Side-chain changes in a minibinder against a DUF5615 domain-containing protein

A glutamate projected from a helix of the target, a bacterial DUF5615 domain-containing protein, and placed a negative charge beside an exposed strand rich in arginine. A 64-residue minibinder was modelled across both features. All structures and binding outcomes described here were predicted by computation, and none was measured in an assay.

Target sequence: MKLLLDQGLPRSASTLLSAKGIDTIHVGEIGLSSAQDREILEKAGENGYVVVTLDADFHTLLAFTEAVYPSVIRIRIEGLRAEALTNLLVNTITECEQDLIEGSAVIIEPHRIRLRRLPLLNSI

Starting binder sequence: QEPILVFLYVFNGIIIVRIIPDGEGRNSFIWFVPDPKELDKLLERAREELKKFPGREIKLEIIN

Modelled complex:
């Protein structure tokens, strides 16, 4: 499993996550610092990355396109420093690994994690 | 209608509560409880979330 950190996340988190055995890159390391969210999703899908972001735009795009990949983790916790962010992602990935491999949209909130399997459609 | 599934288990010394409100498992709410003393507070918050599904049966499973 490989992570792609969006521009809102610290570059140092990619080093810390990689040191913990999670293959991680930051959009700034591959020239995507100013790329649109759609381009980031396309690159992640082509290369098997799970996108990590702070904003809602990726979830909105997944819903609009009815995509089944890539998985996206949105962090809705403010003020996380790189070490706390790293620990949070390690815990999330360890618990949700199979869900993320199969395609999921994940939201990390201060008191819980919300997980929805892709595609983001209401099934009734 | 399918019951809301609640799983409670321990992983790497952390209590985990996973709630699956649909029968297909497409949605999950997951809480990590690293301090067992905080479990009651977490369960109360979980109860508030379950109010979104009135009249549903809840099936609790504890997994070793």
């Amino acid at each position: 499993m490989k992570l792609l950190l969006d521009q809102g996340l610290p570059r140092s988190a990619s080093t810390l996550l990689s040191a913990k055995g999670i293959d991680t890159i930051h959009v700034g390391e591959i020239g995507l610092s100013s790329a649109q969210d759609r381009e980031i999703l396309e690159k992640a899908g082509e290369n098997g990355y799970v996108v990590v972001t702070l904003d809602a735009d990726f979830h909105t795009l997944l819903a609009f396109t009815e995509a089944v990949y890539p998985s996206v983790i949105r962090i809705r916790i403010e003020g996380l420093r790189a070490e706390a962010l790293t620990n949070l992602l390690v815990n999330t990935i360890t618990e949700c690994e199979q869900d993320l491999i199969e395609g999921s949209a994940v939201i990390i909130e201060p008191h819980r994690i919300r997980l929805r399997r892709l595609p983001l459609l209401n099934s009734i | 209608q399918e019951p809301i599934l609640v799983f409670l288990y321990v992983f790497n010394g952390i209590i985990i509560v996973r709630i699956i409100p649909d029968g297909e498992g497409r949605n999950s709410f997951i809480w990590f409880v690293p301090d067992p003393k905080e479990l009651d507070k977490l369960l109360e918050r979980a109860r508030e979330e379950l109010k979104k599904f009135p009249g549903r049966e809840i099936k609790l499973e504890i997994i070793n």

That glutamate, target Glu95, met binder Tyr9, Ile16, Arg18 and Phe32 in the starting model. The binder's third strand paired with the target's strand through backbone hydrogen bonds, from binder Ser28 to target Leu115 and from binder Ile30 to target Ile113. Every mutation below was in the binder, and each variant was compared with the current lead, initially the starting design.

Given p.Ile14Leu, the model expected essentially unaltered binding. Ile14, on the binder's second strand, had no consistent contact with the target, and leucine only grazed target Asn91. Moving the branch point of this hydrophobic side chain added little, and the mutation was not kept.

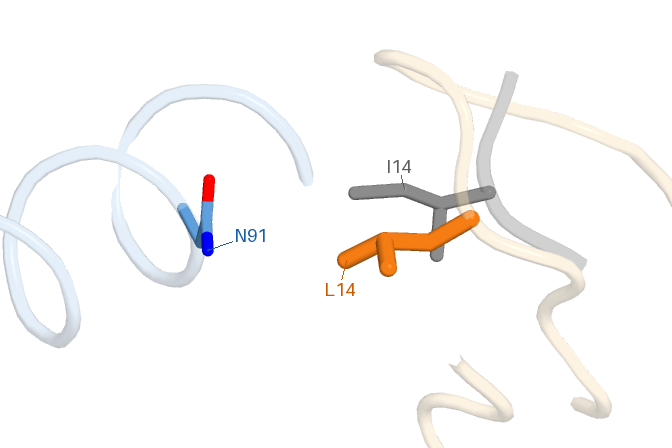
The p.Ile14Leu site beside target Asn91, with the old side chain in gray, the new one in orange and the target in blue. Here and below, any dashes link polar atoms that lie close in one sampled model; the text counts only contacts that most of the models share.

Against the current lead, p.Phe32Val was predicted to bind more weakly. Phe32, on the third strand, had rested against target Asn91, Glu95 and Ile113, spanning helix and strand. The valine variant could not be placed reliably and was dropped. Its short side chain may have been unable to fill that space.

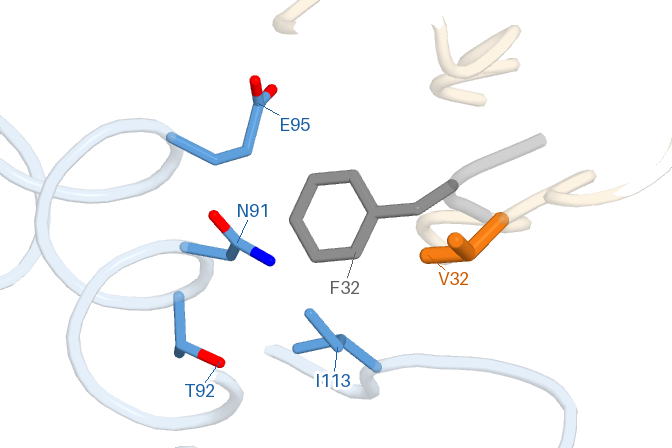
The p.Phe32Val site with target Asn91, Thr92, Glu95 and Ile113.

Predicted affinity following p.Ser28Trp/p.Phe32Val turned out lower. Ser28 had paired with the backbone of target Leu115, but this variant gave no trustworthy pose in which to inspect the tryptophan. Valine at 32 had already been unfavorable alone, so the effect of the bulk at 28 remained unknown. Neither mutation was retained.

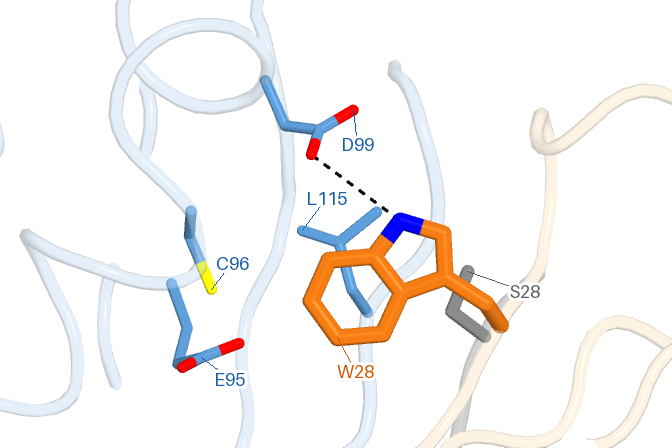
The p.Ser28Trp site with target Glu95, Cys96, Asp99 and Leu115.

As a result of p.Phe32His, computed affinity roughly held. Histidine traded the phenylalanine's packing for light contact with target His111 and Ile113. Target Glu95 gained contact with binder Phe11 and lost its salt bridge to binder Arg18. A flat ring may have suited the position better than valine did, but the current lead stayed.

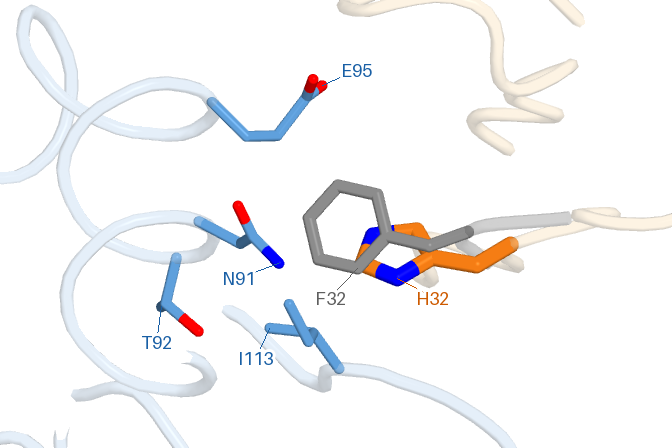
The p.Phe32His site with target Asn91, Thr92, Glu95 and Ile113.

The modelled affinity of the p.Arg18Asp/p.Phe32Arg variant came out behind the current lead. Arg18, on the second strand, had formed salt bridges with target Glu95 and Asp99. Aspartate could have repelled these acids, while arginine at 32 brought charge to a partly hydrophobic spot. With no dependable pose and neither mutation tested alone, the cause stayed unresolved, and the pair was discarded.

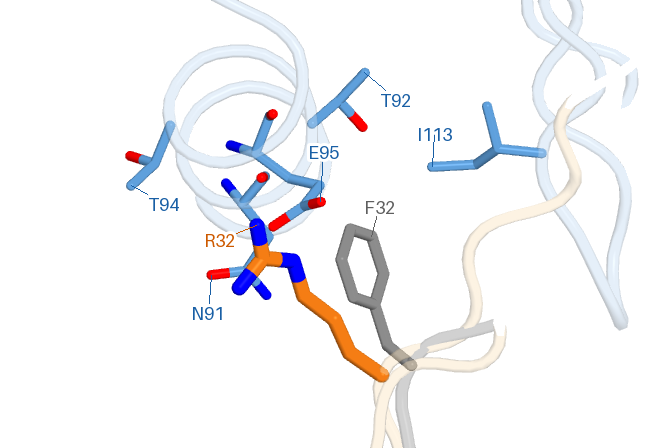
The p.Phe32Arg site, with the variant laid onto the earlier design's pose, near target Asn91, Thr94, Glu95 and Ile113.

With p.Phe29Glu, the model expected much the same binding. Phe29, on the third strand, had lain against target Arg112 and Arg114. Glutamate formed a salt bridge with Arg112 and still touched Arg114, but binder Arg18 lost its bridge to target Glu95. Gain and loss may have cancelled, and the variant was not adopted.

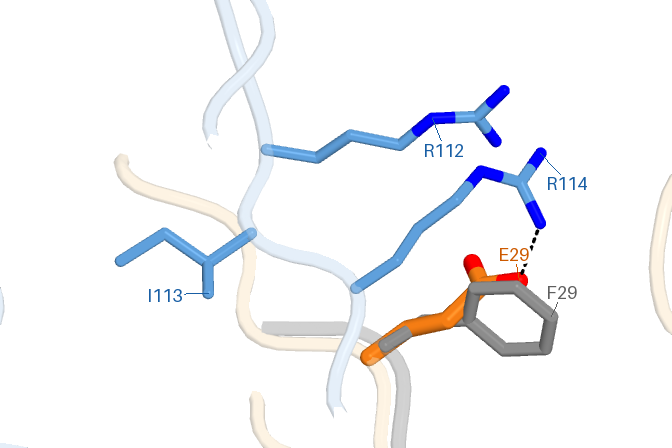
The p.Phe29Glu site with target Arg112, Ile113 and Arg114.

Compared with the current lead, p.Phe29Asp was predicted to be about equivalent. Aspartate, one carbon shorter than glutamate, touched target Arg112 without a salt bridge and gave up the ring's contact with Arg114. Negative charge alone apparently offered no advantage, so phenylalanine remained.

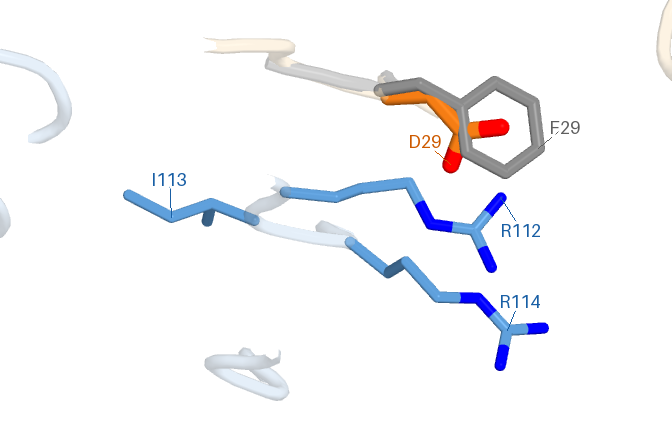
The p.Phe29Asp site with target Arg112, Ile113 and Arg114.

Computed affinity following p.Arg45Lys was practically unchanged. Arg45, on the binder's helix, had only brushed target His111, and lysine made no lasting contact. The swap preserved the charge and probably had little to disturb. The starting design remained the current lead.

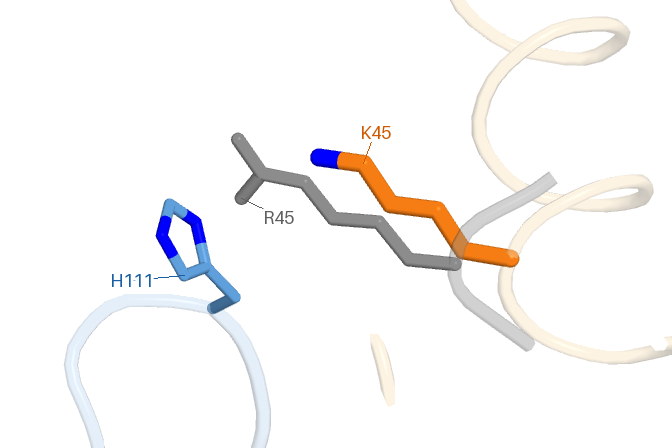
The p.Arg45Lys site with target His111.

As a result of p.Ser28Gln, predicted affinity increased. Glutamine preserved serine's backbone hydrogen bond to target Leu115, while also packing against that leucine and hydrogen bonding to target Asp99. Binder Arg18 gained a hydrogen bond to the backbone of target Glu95. The longer polar side chain seemed to reach partners that serine could not, and this variant became the current lead.

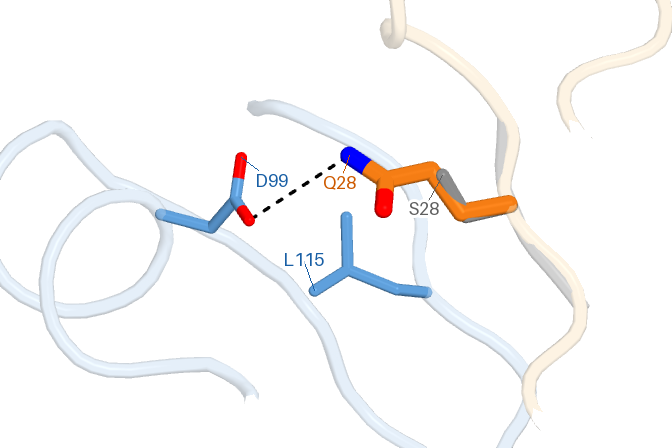
The p.Ser28Gln site with target Asp99 and Leu115.

The modelled affinity of the p.Arg45Pro variant came out about even. In the current lead, Arg45 lay against target His111 and hydrogen bonded to it. Proline did neither, and binder Arg26 also lost its packing against target Arg117. Although proline tends to disrupt helices, it was tolerated, suggesting that the contacts of position 45 mattered little. It was not carried forward.

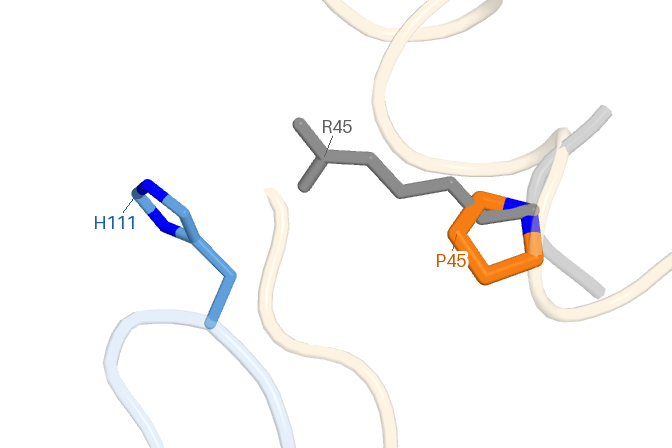
The p.Arg45Pro site with target His111.

Given p.Phe29Glu/p.Ile30Leu, the model expected similar binding. Glu29 again bridged to target Arg112 and touched Arg114. Leu30 maintained the backbone bond to target Ile113, but its packing shifted from that residue to target Glu95, which lost contact with binder Phe32. The contacts seemed rearranged without net benefit, and the current lead stood.

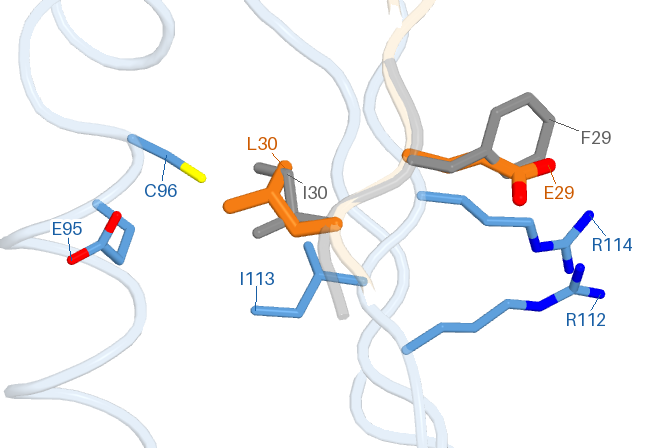
The p.Phe29Glu/p.Ile30Leu sites with target Glu95, Cys96, Arg112, Ile113 and Arg114.

Against the current lead, p.Phe11Trp was predicted to be weaker. Phe11, on the first strand, had leaned on target Thr94, and tryptophan touched both Thr94 and Asn91. The added contact did not explain the decline, though the larger ring may have been awkward to accommodate against the target's helix. The mutation was dropped.

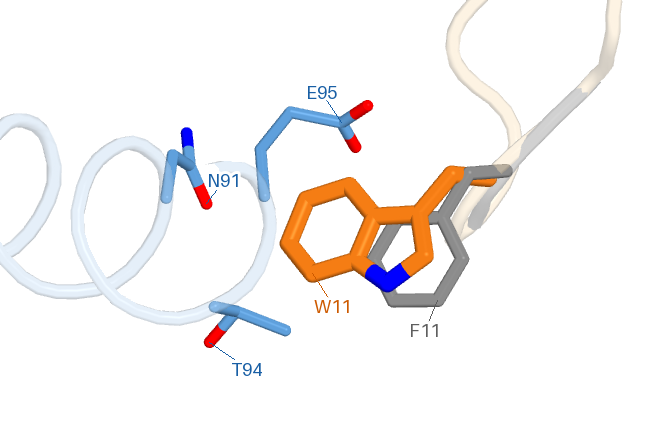
The p.Phe11Trp site with target Asn91, Thr94 and Glu95.

Predicted affinity following p.Ile14Leu/p.Trp31Phe turned out higher. Leu14 settled against target Asn91, where isoleucine had made no stable contact, and Phe31 on the third strand touched target His111 and Arg112 as tryptophan had. Elsewhere, binder Phe11 replaced Phe32 against target Glu95, and binder Lys52 approached the similarly charged target Arg112. Binder Gln28 lost its bond to target Asp99, and binder Arg26 its packing against target Arg117. These mixed shifts offered no simple explanation. Leucine alone had been neutral in an earlier background, but Phe31 was never tested alone, so the credit went to the pair. Both entered the current lead.

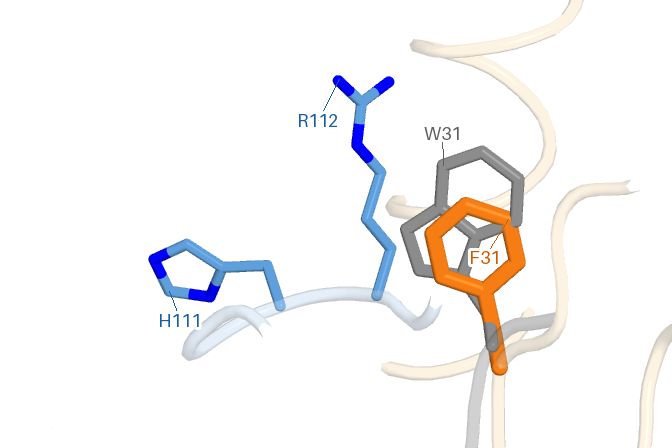
The p.Trp31Phe site with target His111 and Arg112.

As a result of p.Phe29Glu in this background, computed affinity increased. Where phenylalanine had simply packed, glutamate now formed salt bridges with both target Arg112 and Arg114. Hydrogen bonds appeared from binder Asn12 to target Asn91 and from binder Asn27 to target Arg116. Binder Arg26 regained its packing on target Arg117, while binder Phe31 left target His111. The earlier, neutral Glu29 variants had bridged only to Arg112, so the benefit may have depended on surroundings that let it engage Arg114 as well. The mutation was carried forward.

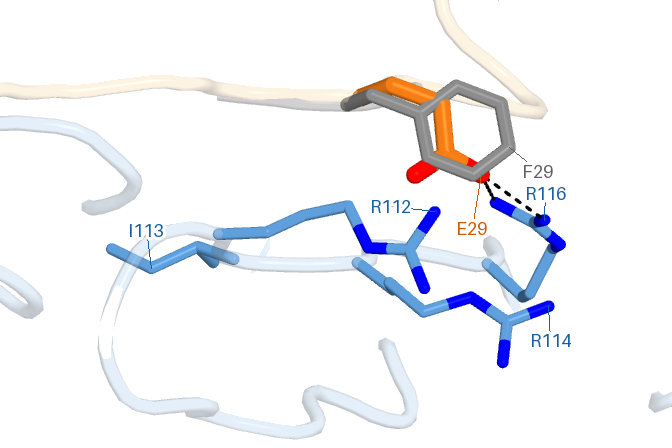
The p.Phe29Glu site with target Arg112, Ile113, Arg114 and Arg116.

The modelled affinity of the p.Glu49Asp variant came out far behind the current lead. Glu49, on the binder's helix, had been only lightly in touch with target Arg112, and aspartate had no persistent contact. Binder Glu29 also lost its salt bridge and packing with target Arg114, and binder Phe32 its contact with target Arg112. The direct loss seemed too small for such a drop, so shortening the acid may have unsettled the wider network around these arginines. Glu49 stayed.

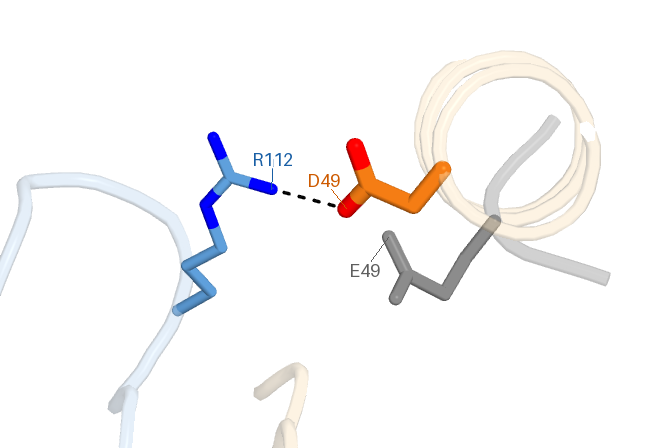
The p.Glu49Asp site with target Arg112.

Given p.Phe11Ser, the model expected greatly improved binding. Phenylalanine had packed against target Thr94 and Glu95, whereas serine hydrogen bonded to Glu95. Neighboring binder Asn12 moved its hydrogen bond from target Asn91 to Thr94. Together with the tryptophan result, this suggested that the polar helix surface preferred a small hydrogen-bond donor to an aromatic ring. This variant became the current lead.

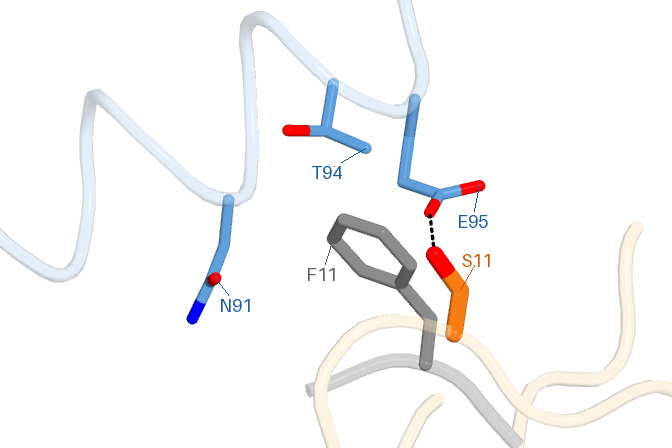
The p.Phe11Ser site with target Asn91, Thr94 and Glu95.

The best design overall carried p.Phe11Ser/p.Ile14Leu/p.Ser28Gln/p.Phe29Glu/p.Trp31Phe. It was predicted to bind far better than the start, and its interface was modelled with confidence.

Final binder sequence: QEPILVFLYVSNGLIIVRIIPDGEGRNQEIFFVPDPKELDKLLERAREELKKFPGREIKLEIIN

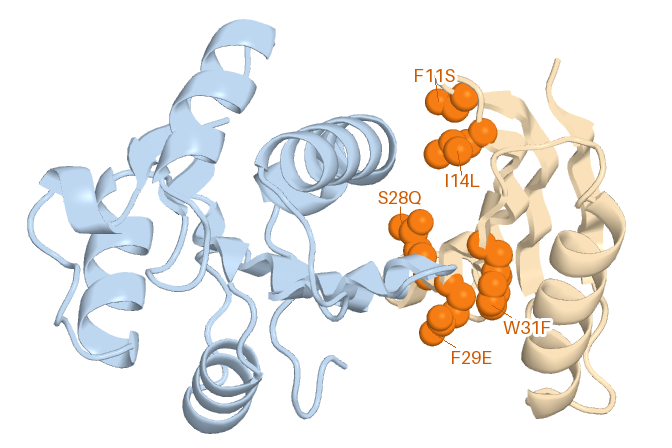
The whole final complex, with the target in pale blue, the binder in pale orange and the side chains that differ from the start as orange spheres.

The predictions favored a binder that paired its backbone with the target's exposed strand and flanking loops, using binder positions 26, 28, 30 and 32. Toward the target's acidic helix, they favored hydrogen-bond donors and positive charge: binder Tyr9, a small Ser11 and Arg18 around target Glu95, with binder Gln28 reaching target Asp99 in the final model. Toward the target's arginines, they favored glutamates at binder positions 29 and 49, with Glu29 ultimately bridging to target Arg112, Arg114 and Arg116. Packing was best served by a ring at binder position 32 and by Leu14 together with Phe31, while position 45 tolerated change.

The predictions argued against tryptophan at 11, valine at 32, the combination of Asp18 with Arg32, and above all the shorter acid at 49. They also favored retesting a chemically suitable mutation once its neighbors had changed, since Glu29 helped in only one of the backgrounds tried.